Scientist: The target is the molybdopterin synthase sulfur carrier subunit from Gammaproteobacteria: MRKRAGKAETGVHKDNSITILFFAKLRDELGVAEYQMAVDDELQSISDVKERLVSQGVQWQNSLADSGVMCAVNQEMVADDAKVKSGDEVAFFPPVTGG

The starting minibinder is: PSPEELIKELAKEIEKVIESLSPEMKEEFKELREKYEKKEGLKAYEEVVEKLVKDPIMQKGFEKIKKEAPGDPKEFKIMFQGLLLEVIKELLSQ

The predicted pose of the binder on its target:
Amino acid sequence: MRKRAGKAETGVHKDNSITILFFAKLRDELGVAEYQMAVDDELQSISDVKERLVSQGVQWQNSLADSGVMCAVNQEMVADDAKVKSGDEVAFFPPVTGG
Amino acid sequence: PSPEELIKELAKEIEKVIESLSPEMKEEFKELREKYEKKEGLKAYEEVVEKLVKDPIMQKGFEKIKKEAPGDPKEFKIMFQGLLLEVIKELLSQ
């Protein structure tokens, strides 16, 4: 019997990471619904999170460079200068009215 | 859930979106809150909710979210907050 490990793992939470969720067509375009990111001294805001994701390659850049991409932290809408900390859940999704 | 419970839940989501708005937009909603003091807080937002529900852009966006996030309550809730933010910004920018 085999178990599929779908997400970043198990056990005790590391105090040095955030969980990033992608909704709607961002999830489809990236092929990723959930992404775990390590937090360090240089990762302080949503802008920093976006920069790291975009740096991973052209696929990420194309999906996330749209100025209309919306963001929530712990299920509340935020702006790009919002702070993040270890244990936060960050969601990115396209604007609903934009299309 | 009863209609009153749905309105209260919707009002809470609107309040969360308002708190994420710019200081200028928060000032616009401050007058509404003062008009409907603590005892009428949910009623004040009920008036805003009623106007938003009838907004054609809001109705179209709601249907789009239902198609794009049908099985995940968290995704639906968060994207609905995004729709509210988009519509509220348009309404307040006039």

Colleague: All structures and binding effects here are computed, not measured.

Scientist: What does E75->I + I78->V do to the binder?

Colleague: E75 touches target F23, hydrogen-bonds to the A24 backbone and forms a salt bridge with R27. I78 rests on target F23, Q75 and F93. The pair is expected to reduce affinity, and no reliable pose emerges. Losing polar bonds while shortening a hydrophobic side chain probably loosens helix 5.

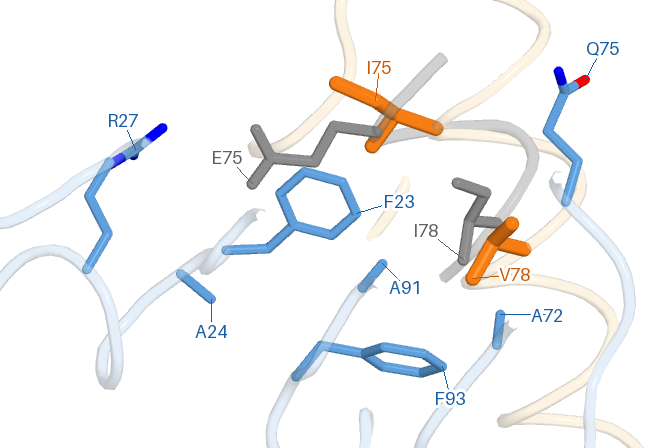
E75->I + I78->V near target F23, R27 and F93, with old side chains gray, new ones orange and target residues blue. In every panel, a dashed line is a polar contact in that particular model; some don't hold up in repeat predictions, and the text doesn't count them.

Scientist: And L83->I + E86->G?

Colleague: L83 contacts target V96. E86 lies against target M70 and P95 through T97, hydrogen-bonding to the V96 and T97 backbone and the T97 side chain. The modelled interaction gets much weaker, leaving the binder's placement uncertain. Glycine cannot make those side-chain bonds, which is a likely cause.

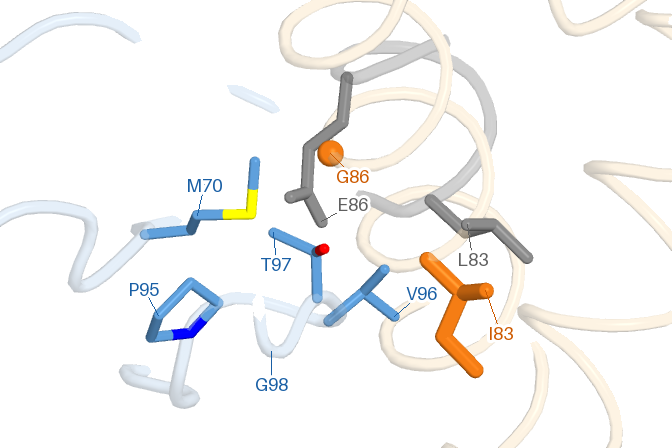
L83->I + E86->G beside target M70, P95, V96 and T97.

Scientist: What about K16->Y + E75->L?

Colleague: K16 grazes target E76, while E75 engages target F23, A24 and R27. Predicted affinity falls sharply, with no dependable pose. Leucine cannot replace glutamate's polar bonds, though the tyrosine may also contribute.

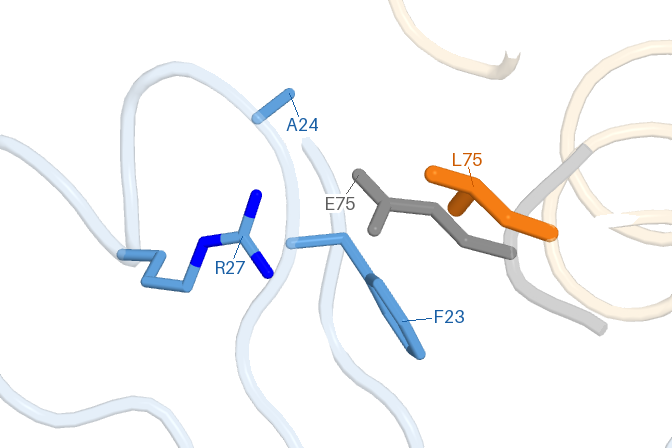
E75->L beside target F23, A24 and R27.

Scientist: How does L42->P + I65->V fare?

Colleague: L42 sits in a loop without steady target contact, and I65, in helix 4, touches target V96. This step is expected to enhance affinity and becomes the baseline. V65 keeps that contact and P42 gains none, so the contacts don't explain the improvement.

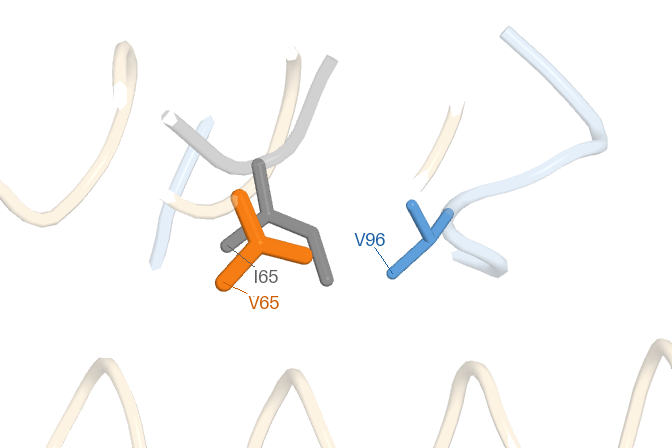
I65->V against target V96.

Scientist: From there, E24->K + I88->M?

Colleague: Neither E24 in helix 2 nor I88 in helix 5 consistently touches the target. The modelled interaction gets stronger, so both substitutions carry forward. K24 brushes target M77, while M88 makes no lasting contact. Binder S22 now meets target E76, and binder I78 reaches target A91, suggesting a subtly better seating.

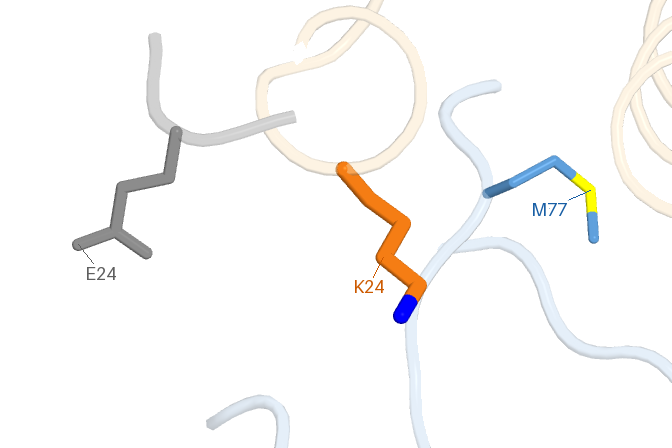
E24->K near target M77, with the old binder overlaid on the new pose.

Scientist: What happens with K24->E + I57->L?

Colleague: K24 has that light touch on target M77, and I57, in helix 4, contacts target T97. Expected affinity drops, so the baseline stays. L57 keeps its contact, but E24 lies near target D81, where like charges may repel. The contacts just gained by binder S22 and I78 vanish, although others form around target E76, M77 and A79.

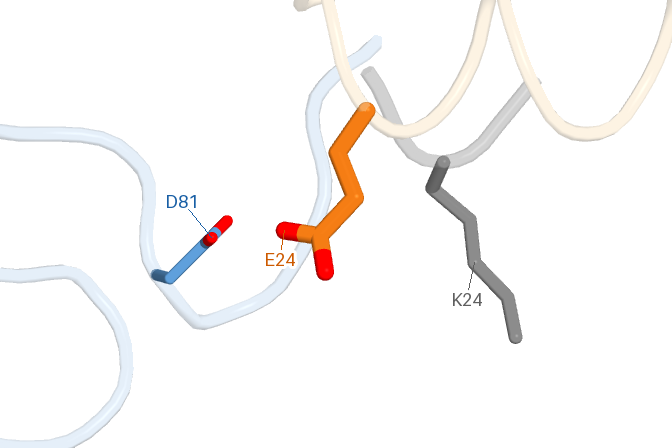
K24->E near target D81, with the old binder overlaid on the new pose.

Scientist: And S22->I + I78->K?

Colleague: Loop residue S22 touches target E76, and I78 nestles among target F23, Q75, A91 and F93. The modelled interaction becomes far weaker, with no trustworthy pose. Burying lysine's charge in that largely hydrophobic patch is probably costly.

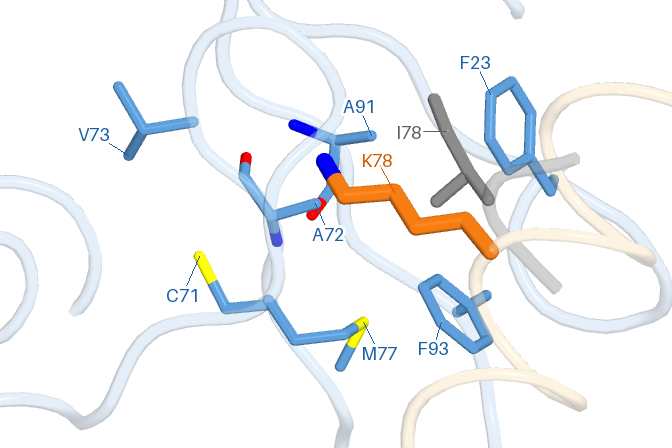
I78->K overlaid on the earlier pose, near target F23, A91 and F93.

Scientist: What comes of K77->M + L83->V?

Colleague: K77 hydrogen-bonds to target Q75, and L83 leans on target V96. This is expected to reduce affinity greatly. M77 in the binder holds no steady contact, while V83 touches target V96 and T97. The missing hydrogen bond may matter, as may lost packing against target A91 and M70.

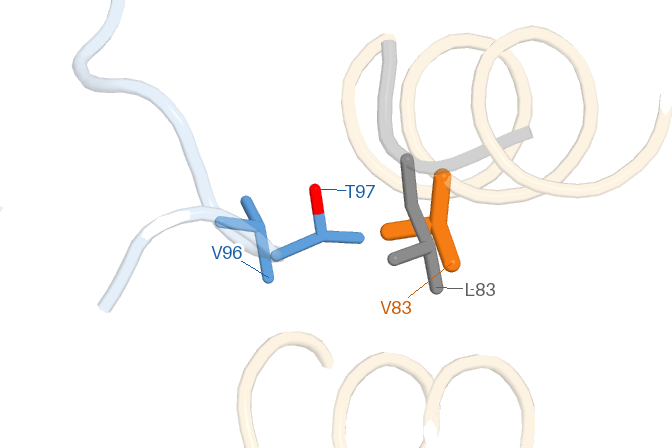
L83->V beside target V96 and T97.

Scientist: How about G61->K + I78->Y?

Colleague: G61, in helix 4, skims target V96, and I78 covers the patch around target F23 and F93. The modelled interaction weakens markedly. K61 finds no stable partner. Y78 keeps isoleucine's contacts and adds target A72, but binder K74 loses its packing on target Q75 and E89, and binder I57 leaves target T97. Extra bulk may shift the binder.

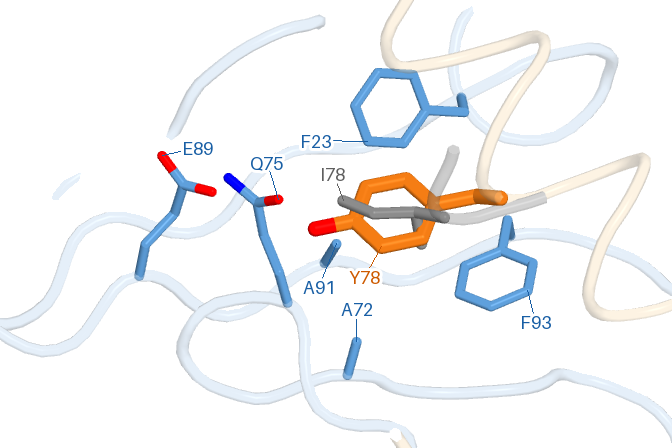
I78->Y among target F23, A72, Q75, A91 and F93.

Scientist: And E68->D + K89->E?

Colleague: E68, in helix 4, lightly touches target A24 and R27, and K89 has no steady contact. The pair is expected to enhance affinity and joins the baseline. D68 settles against target A24, binder E89 has no regular partner, and binder K64 loses its hydrogen bond to target V96's backbone. The shorter aspartate may fit better, but its effect isn't isolated.

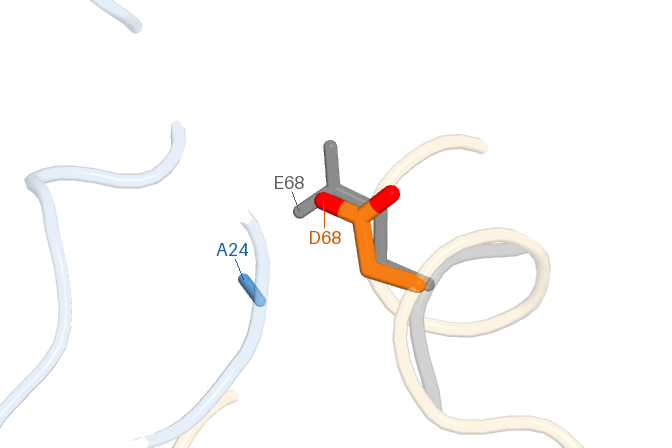
E68->D beside target A24.

Scientist: What does P23->E + M79->Q give?

Colleague: P23, in helix 2, grazes target E76, while M79 lies on target F23, A24 and F93. The modelled interaction gets weaker. E23 makes no steady contact, and Q79 keeps only the two aromatic rings. Binder D68's packing and E75's hydrogen bond at target A24 also disappear. A polar amide probably suits this surface less than methionine does.

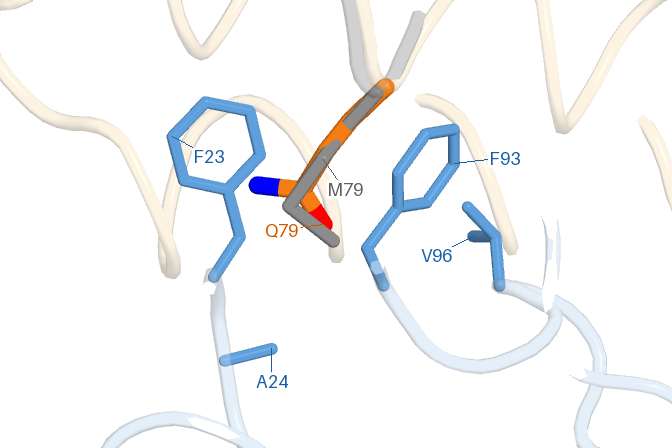
M79->Q near target F23, A24 and F93.

Scientist: And M79->W + L85->D?

Colleague: M79 occupies that same surface, and L85 only just reaches target M70. Predicted affinity drops steeply, and no pose is reliable. Tryptophan may be too large, or aspartate poorly suited to a nonpolar neighbor.

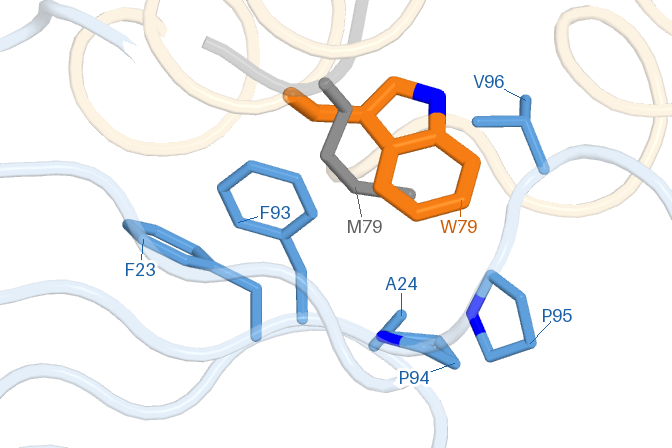
M79->W near target F23, A24, F93 and V96.

Scientist: What about D68->S + E86->V?

Colleague: D68 touches target A24, and E86 hydrogen-bonds to target V96 and T97. A large reduction in affinity is expected, with the binding geometry unresolved. Valine, like glycine earlier, cannot supply glutamate's bonds, which plausibly contributes to both results.

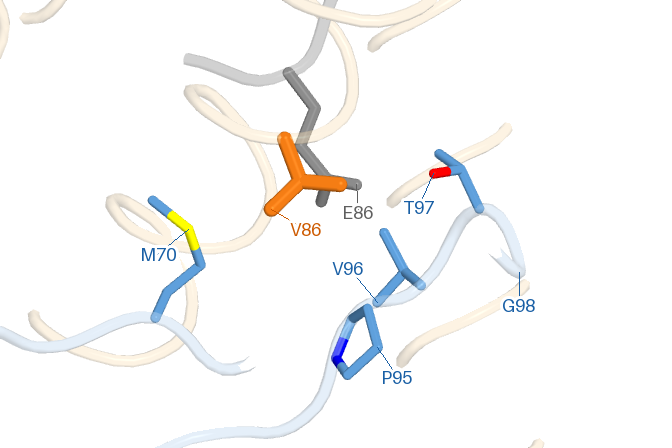
E86->V beside target M70, P95, V96 and T97.

Scientist: How does G82->I + L85->E turn out?

Colleague: Both sit in helix 5, with G82 skimming target M70, M77 and F93, and L85 brushing target M70. The modelled interaction gets far weaker, without a convincing pose. Glycine may allow a close approach that isoleucine blocks, though the added charge could also hurt.

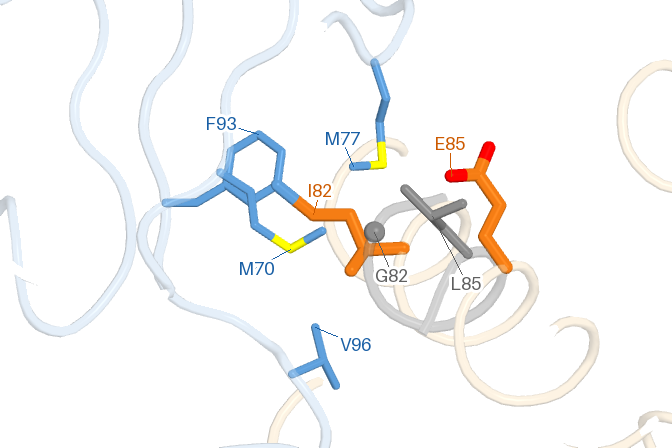
G82->I + L85->E near target M70, M77 and F93.

Scientist: And K64->D + D68->M, in helix 4?

Colleague: K64 rests on target V96, and D68 on target A24. This step is expected to reduce affinity substantially. M68 keeps its contact, but D64 has no steady one, and binder Q81 slips off target M77. Aspartate probably lacks the hydrocarbon reach that lysine provides.

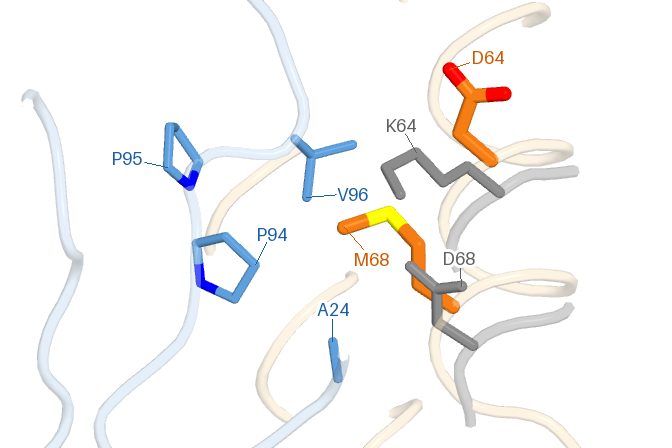
K64->D + D68->M near target A24, P95 and V96.

Scientist: What follows from E75->Q + M79->F?

Colleague: E75 pairs with target R27 and bonds to the A24 backbone, while M79 covers target F23, A24 and F93. The modelled interaction is much weaker, and the pose is uncertain. Glutamine gives up the salt bridge, and a rigid ring may fit less easily than flexible methionine.

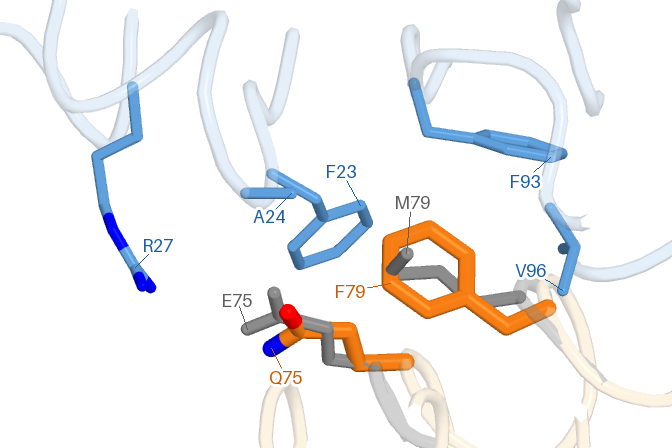
E75->Q + M79->F near target F23, A24, R27 and F93.

Scientist: And S22->V + M25->K?

Colleague: S22 contacts target E76, and M25, in helix 2, contacts target M77. Expected affinity falls a long way. V22 touches target V78 instead, and K25 has no stable partner. Binder L21 picks up target M77, but binder I78 loses target A91. Trading a hydrophobic contact for a charge may unseat this edge.

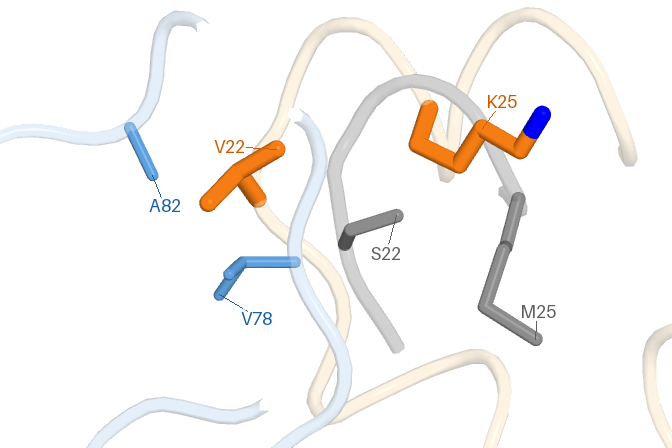
S22->V + M25->K near target V78 and A82, with the old binder overlaid on the new pose.

Scientist: Which design is best overall?

Colleague: The one carrying E24->K + L42->P + I65->V + E68->D + I88->M + K89->E. Its interface is confidently predicted, and its modelled interaction is far stronger than the starting design's.

Its sequence is: PSPEELIKELAKEIEKVIESLSPKMKEEFKELREKYEKKEGPKAYEEVVEKLVKDPIMQKGFEKVKKDAPGDPKEFKIMFQGLLLEVMEELLSQ

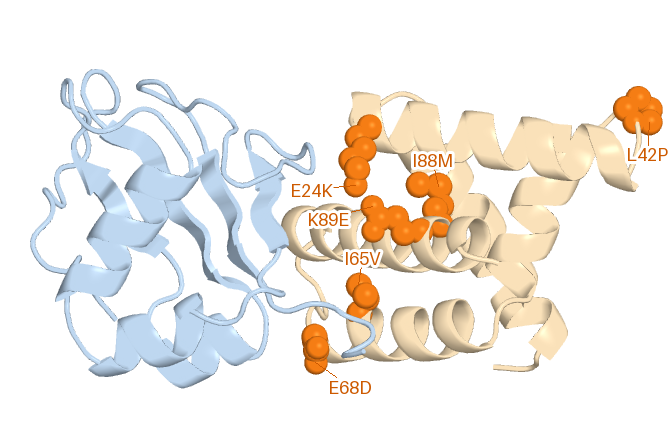
The final complex, with the target pale blue, the binder pale orange and substituted side chains as orange spheres.

Scientist: So what does this target want from a binder?

Colleague: The predictions favor a helix 5 that lays medium-sized hydrophobic side chains, I78 and M79, on target F23 and F93. Polar anchors surround them: binder E75 to target R27 and A24, binder K74 to target E89, binder Q81 to target Q75, and binder E86 to target V96 and T97. Binder I57, K64, V65 and L83 offer hydrocarbon surface to that same target loop. At the edges, the favored design has short S22 and D68 against target E76 and A24, and nonpolar M25 against target M77.

Because substitutions come in pairs, individual roles remain inferences. Still, the predictions argue against replacing the binder's glutamates at 75 and 86, putting aromatic or polar side chains at 78 or 79, adding bulk at 82, or placing negative charge at 24, 64 or 85.